The target was a 14.7 kDa ribonuclease H-like protein from the bacterial candidate phyla: MLLLYTDGGSRGNPGPAAIGAVLYSETQQLLDFAAEYKGVLTNNQAEYLGLLAGLDLAKKHANESLTVYMDSELVVKQMKGEYKVKHPDIIPLKAKVDSILVNFSQVNFVHIERAKNKFADKLVNIALDSAANA

The starting design was a 77-residue minibinder: DEEEEEEEEELKEFFRFVKKLLKKILKELKAGIKYDEAEFKEAAREILRKALAKGMEEEAVEVARLSVKILREMRAQ

This is the structural model for those sequences.
């Protein structure tokens, strides 16, 4: 089982946006991380791109089970099928997420408080700051 | 308890050395020295893994910050 923490955020909605992702083993050993500026996006677009970036890290460990932790309750509910995705900007992102999820034996989505997603949130801010100073 | 304090001091000194090394790598990249991206990413993961495993959050953030800068510089070349 893999543990994946993802976050995405923007400074403004829309605004400069970035993603952060942290992949751990079942014993909570770090396996990989990502932090990347993504351009001008809405908060929800950034959250989905963060999930995509995290899944890209995790797919190198194909045929494992995966638990994904996010602080976006909306995205978690959409991924669990509790809320339908209707926004035209999000529909293609969700489709891309779904296409990657088939690489895992089981995927569970868990909503967590922002304080428990602290390092992924820091990676988002690191990526935003790095792009601003470039 | 005394052993725990000594380990903490050694870890802080290790991460201060790592920070200086990462800053040196960044300066060398800007001066045109080449680094293997895959080797750097693996080293960064190991260092970050150590910081996170020891609960050294400030050091983990700083390693991540410098690593992101270095990777961005490598890709700009």
């Amino acid at each position: 089982m893999l543990l994946l923490y993802t976050d995405g955020g923007s400074r403004g909605n829309p605004g400069p946006a970035a993603i952060g992702a942290v992949l751990y083993s079942e014993t909570q050993q770090l396996l990989d991380f990502a932090a990347e500026y993504k351009g001008v996006l809405t908060n929800n677009q950034a959250e989905y791109l963060g999930l995509l970036a995290g899944l890209d890290l995790a797919k190198k460990h194909a045929n494992e089970s995966l638990t994904v932790y996010m602080d976006s309750e909306l995205v978690v509910k959409q991924m669990k099928g509790e809320y339908k995705v209707k926004h035209p900007d999000i529909i293609p992102l969700k489709a891309k997420v779904d296409s990657i999820l088939v690489n895992f034996s089981q995927v569970n989505f868990v909503h967590i408080e922002r304080a428990k997603n602290k390092f992924a949130d820091k990676l988002v801010n690191i990526a935003l700051d790095s792009a601003a100073n470039a | 308890d005394e052993e725990e304090e000594e380990e903490e001091e050694e870890l802080k000194e290790f991460f201060r050395f790592v920070k200086k090394l990462l800053k040196k790598i960044l300066k060398e990249l800007k001066a045109g020295i080449k680094y293997d991206e895959a080797e750097f990413k693996e080293a960064a993961r190991e260092i970050l893994r150590k910081a996170l495993a020891k609960g050294m959050e400030e050091e983990a953030v700083e390693v991540a910050r410098l690593s992101v800068k270095i990777l961005r510089e490598m890709r700009a070349q």

The binder's second and third helices lay across a site built from the target's L30, the adjoining strand carrying D32 and F33, and a helix bearing F119, K122, I126 and A131. Much of this surface was hydrophobic, with charged residues alongside. All structures and outcomes here were computed, and none has been tested experimentally.

Each round changed the binder and compared the result with the reference, the best design up to that point.

## Round 1: R49N

R49, on helix 2, lay against target L30 and hydrogen-bonded to its backbone. With asparagine there, the modelled interaction became much weaker, and the binder had no reliable placement. The shorter side chain may have been unable to hold this edge of the site unaided.

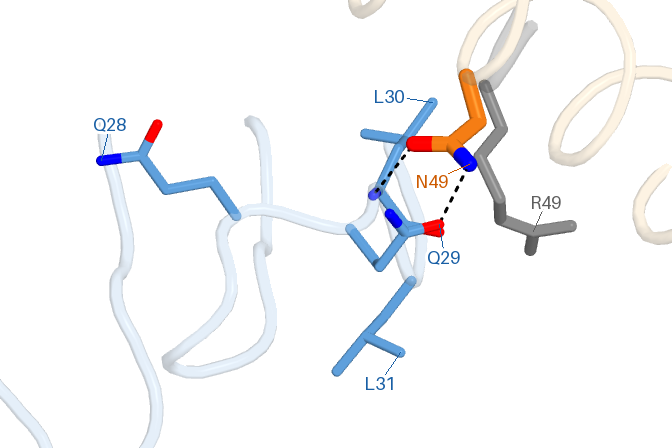
R49N near target Q28, Q29, L30 and L31, with the old side chain in gray, the new one in orange and target residues in blue. Each close-up shows one of several predicted models, with close polar atoms joined by dashes; a bond that most other predictions lack is treated as absent in the text.

## Round 2: I70V

I70, on helix 3, made no lasting contact with the target. Trimming it to valine was computed to be unfavorable. Valine stayed clear of the target too, so the contacts did not explain the loss.

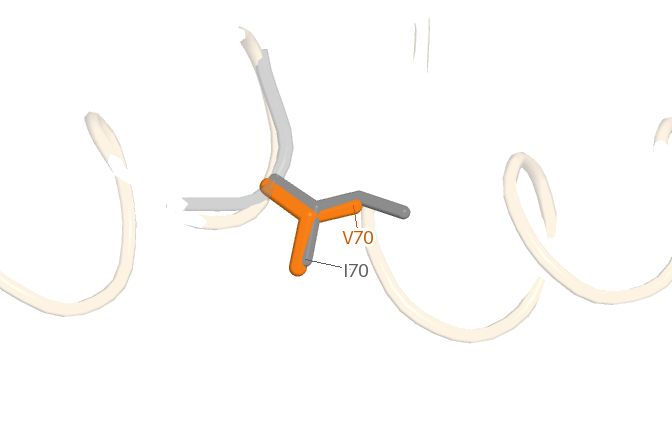
I70V, with no target residue close enough to show.

## Round 3: L48F + A64G

L48, on helix 2, nestled among target L30, F33 and F119, while A64 on helix 3 grazed F119, L123 and I126. The predicted interaction weakened sharply, leaving the docking uncertain. Phenylalanine may have fitted poorly, or glycine may have loosened the helix.

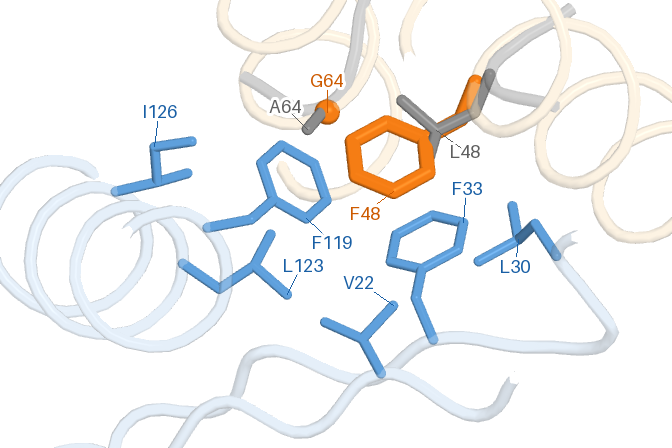
L48F + A64G laid onto the reference pose, near target L30, F33, F119, L123 and I126.

## Round 4: A60L + R72W

On helix 3, A60 brushed target F119 and R72 rested on A131. Together, the changes weakened the modelled interaction. L60 reached F119, W72 met target Y37 as well as A131, and binder K41 gained a salt bridge to D32. However, binder L48 lost F119, so the added bulk may have displaced useful packing.

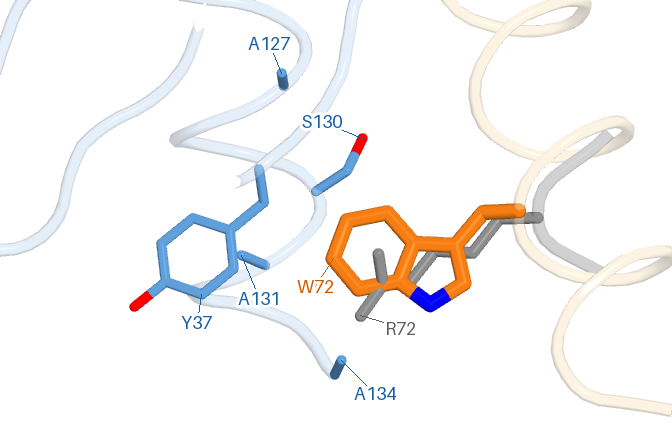
R72W near target Y37, S130 and A131.

## Round 5: L52K + R72I

L52, on helix 2, touched target L30, and R72 sat against A131. This pair was computed to be strongly unfavorable, with no dependable pose. A charge beside hydrophobic L30 could have been costly, though the loss of arginine may also have mattered.

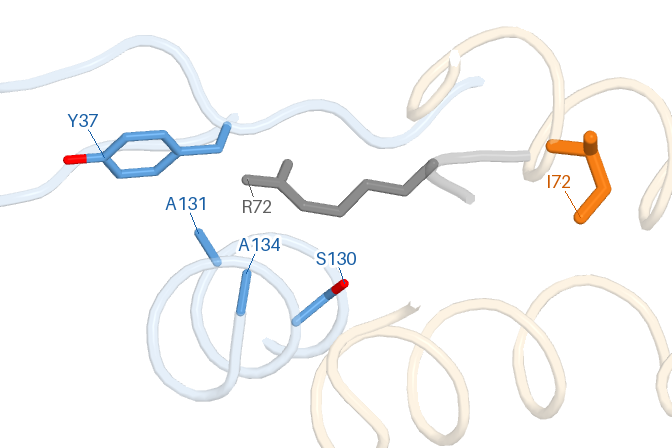
R72I laid onto the reference pose, near target Y37, S130 and A131.

## Round 6: A60M

A60 had only a glancing contact with target F119. Methionine left the modelled interaction far weaker and the binder's position unresolved. Taken with round 4, this suggested that a larger side chain was hard to accommodate here.

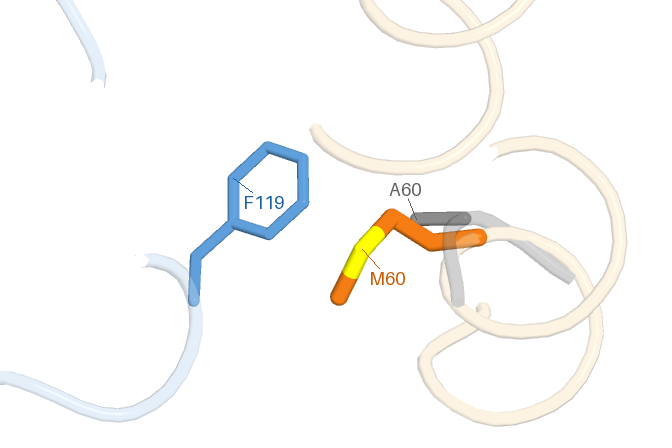
A60M beside target F119.

## Round 7: L48W

L48 bridged target L30, F33 and F119. Tryptophan in its place was computed to be highly unfavorable, and no convincing complex emerged. Its broad, rigid rings were probably too large for the space that leucine filled.

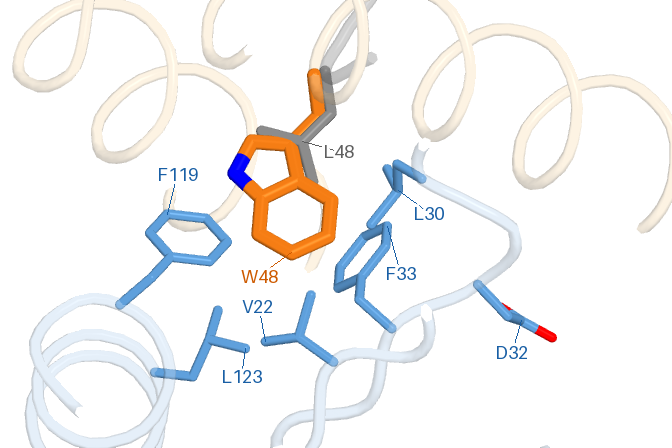
L48W laid onto the reference pose, among target L30, F33 and F119.

## Round 8: R49N + A53N

R49 held target L30 through packing and a backbone hydrogen bond, while A53, a helical turn away, had no stable contact. The modelled interaction got stronger, and this design became the reference.

N49 kept the contacts with L30, and both asparagines hydrogen-bonded to target Q29. Binder R45 shifted from D32 and F33 to L30 and L31, giving up its salt bridge. Since R49N alone had fared badly, N53 seemed to supply the support that N49 needed, perhaps by helping to anchor Q29. Amides suit such a partner because they both donate and accept hydrogen bonds.

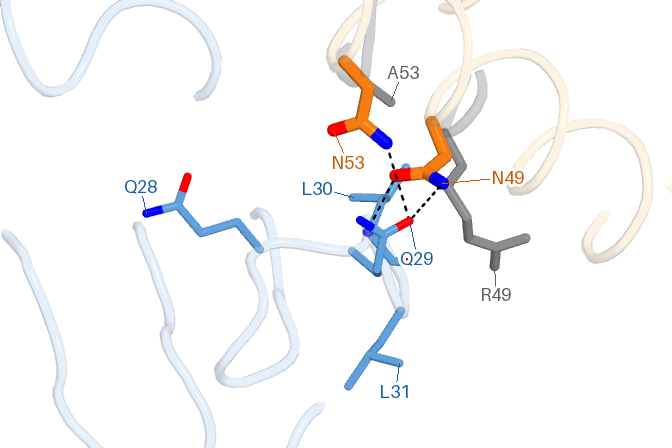
R49N + A53N near target Q28, Q29, L30 and L31.

## Round 9: E57T + R72K

In the new reference, E57 on helix 3 formed a salt bridge with target K118, and R72 hydrogen-bonded to S130 and its backbone. Predicted binding fell steeply, and the pose became uncertain. Threonine could not keep the charge pair, and lysine offers fewer hydrogen-bonding options than arginine. Either could have contributed.

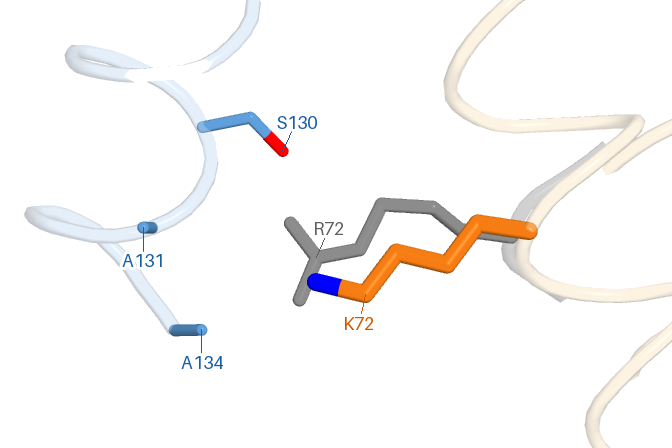
R72K near target S130, A131 and A134.

## Round 10: E57R + A60D

E57 paired with target K118, and A60 sat at the fringe of F119. The modelled interaction was much weaker, with no settled arrangement. Arginine may have been repelled by target K118 and K122, while aspartate would have put a charge beside an aromatic ring.

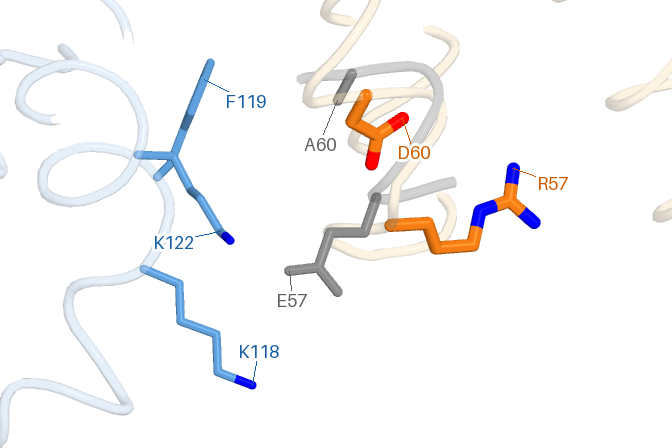
E57R + A60D near target K118, F119 and K122.

## Round 11: L52V + V68D

L52 now leaned on target F119, and V68 on helix 3 covered I126. The combination was computed to be very unfavorable, and the binder could not be placed reliably. Valine may have fallen short of F119, and burying aspartate against I126 would likely have been costly.

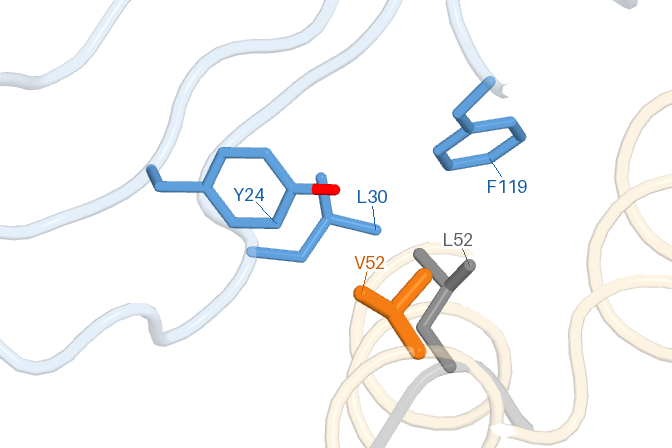
L52V near target Y24, L30 and F119.

## Round 12: L48V + N49V

L48 touched target L30, F33 and F119, while N49 hydrogen-bonded to Q29 and the L30 backbone. The two valines greatly weakened the modelled interaction and left no clear pose. Valine has less reach than leucine and no side-chain hydrogen bonds, so packing and polar anchoring may both have suffered.

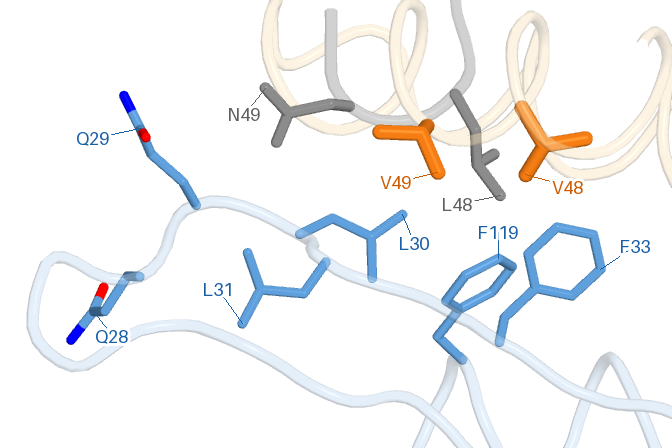
L48V + N49V near target Q29, L30, F33 and F119.

## Round 13: R45V

R45, on helix 2, lay along target L30 and L31 and hydrogen-bonded to the L30 backbone. With valine, the modelled interaction became much stronger, and the change was carried forward.

V45 touched L30, L31 and F33. Binder K41 and A44 also closed on F33, with K41 hydrogen-bonding to its backbone. A compact hydrophobic side chain probably let the helix settle against the strand, outweighing the loss of other contacts, including L48 with target F119 and R72 with S130.

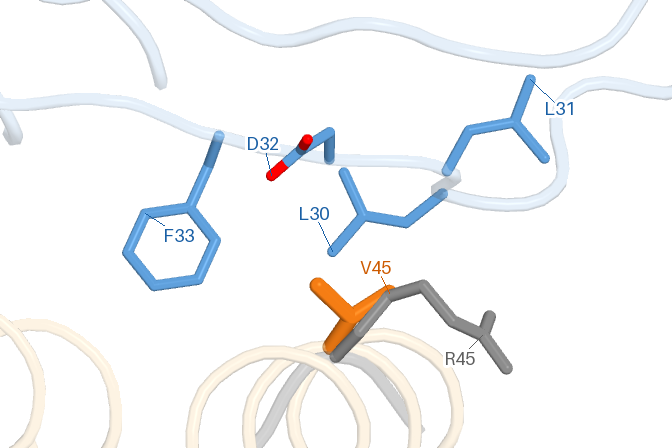
R45V near target L30, L31, D32 and F33.

## Round 14: L48I + R72P

L48 rested on target L30 and F33, and R72 on A131. This pair was computed to be unfavorable. I48 kept leucine's partners and added F119, but P72 had no lasting contact and binder A44 lost F33. Proline may have disturbed the end of helix 3, though a cost from isoleucine could not be excluded.

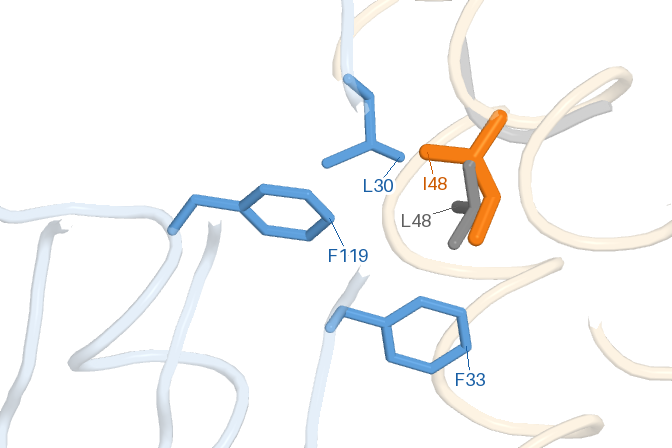
L48I among target L30, F33 and F119.

## Round 15: V45Q + R65Q

V45 met target L30, L31 and F33, while R65 on helix 3 lay across I126. The predicted interaction dropped heavily, with no trustworthy pose. Glutamine at 45 may have undone valine's close hydrophobic fit, and glutamine at 65 may have covered I126 less well.

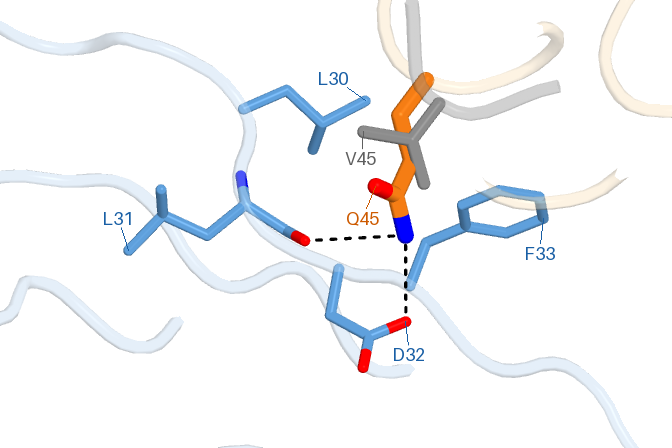
V45Q near target L30, L31, D32 and F33.

## Round 16: E57F + S67I

By now E57 had no persistent target contact, and S67 on helix 3 only skimmed target F33. The modelled interaction strengthened, making this the new reference.

F57 lay against target K118, F119 and K122, and I67 against F33. Binder L48 regained F119, although V68 lost a contact with target A35. An aromatic ring can rest on the hydrocarbon stems of lysines as well as on another ring, and isoleucine offers F33 more nonpolar surface than serine does. Both were plausible gains, but their shares could not be separated.

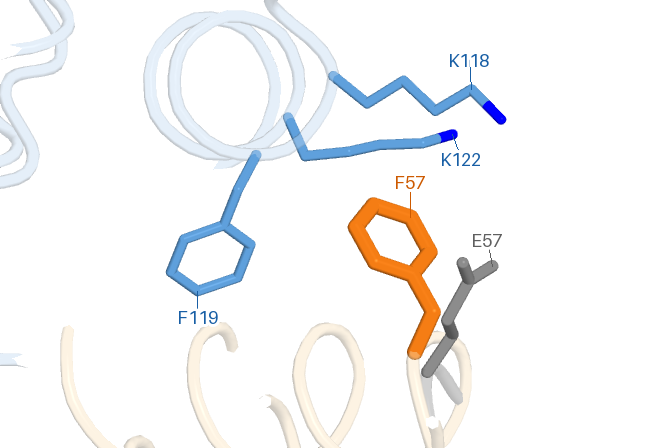
E57F near target K118, F119 and K122.

## Round 17: N49L + A60E

N49 hydrogen-bonded to target Q29 and the L30 backbone, and A60 lightly touched F119. The pair was computed to be strongly unfavorable, leaving the complex ill defined. Leucine could not make those hydrogen bonds, and glutamate brought bulk and charge toward F119. Either might explain the loss.

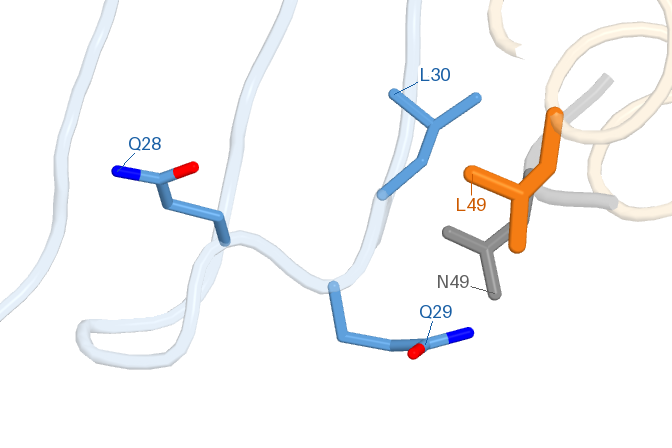
N49L near target Q28, Q29 and L30.

## Round 18: E3I + E39A

Neither E3 on helix 1 nor E39 on helix 2 engaged the target. The modelled interaction was essentially unchanged, and the reference was kept. The new residues also stayed off the interface, which probably accounted for the lack of effect.

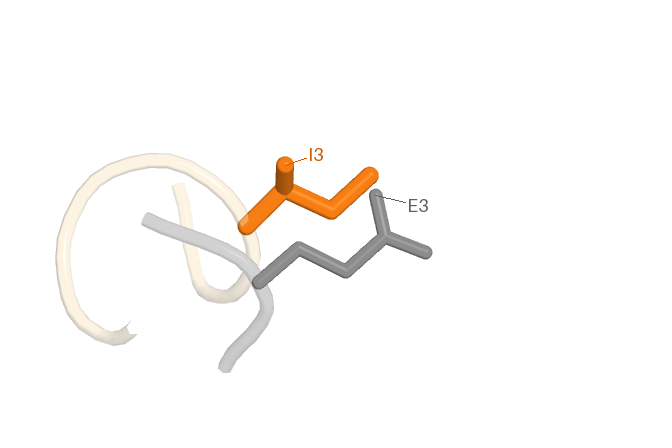
E3I, with no target residue near enough to draw.

## Round 19: K41L + L52W

K41, on helix 2, formed a salt bridge with target D32, lay on F33 and hydrogen-bonded to its backbone. L52 touched F119. The modelled interaction became far weaker, and the docking was unreliable. Leucine gave up lysine's polar links, while tryptophan may have crowded F119.

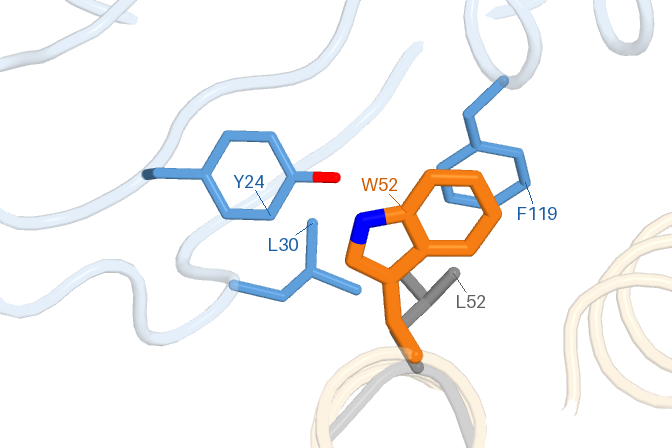
L52W near target Y24, L30 and F119.

## What the predictions favor

The best design came from round 16 and carried R45V + R49N + A53N + E57F + S67I. Its interface was modelled with confidence, and its predicted interaction was much stronger than the starting design's.

Its sequence was: DEEEEEEEEELKEFFRFVKKLLKKILKELKAGIKYDEAEFKEAAVEILNKALNKGMFEEAVEVARLIVKILREMRAQ

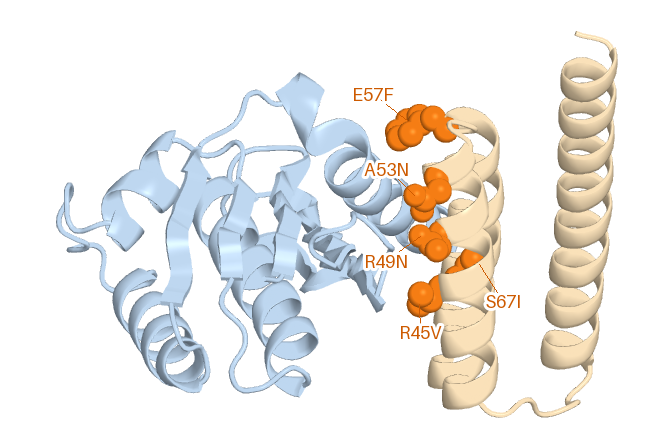
The final complex, with the target in pale blue, the binder in pale orange and side chains that differ from the start as orange spheres.

The predictions favored a close-fitting hydrophobic center. Binder V45 and L48 covered target L30 and F33, with A44, I67 and L71 also meeting F33. Binder L48, L52, F57 and A64 surrounded target F119. Along the same target helix, V61 met K122, V68 met I126 and R72 met A131. Compact valine at 45 had the clearest individual support.

Beside that center, the predictions favored polar side chains with specific partners: lysine at binder position 41 for target D32 and the F33 backbone, and asparagines at 49 and 53 together for target Q29 and the L30 backbone.

The clearest things to avoid were tryptophan at 48, methionine at 60, asparagine at 49 without its partner at 53, and valine at 70, even though that position lay off the interface. Evidence from paired changes also argued, less directly, against charges facing the hydrophobic patch and for keeping leucine at 48 and 52, alanine at 60 and arginine at 72.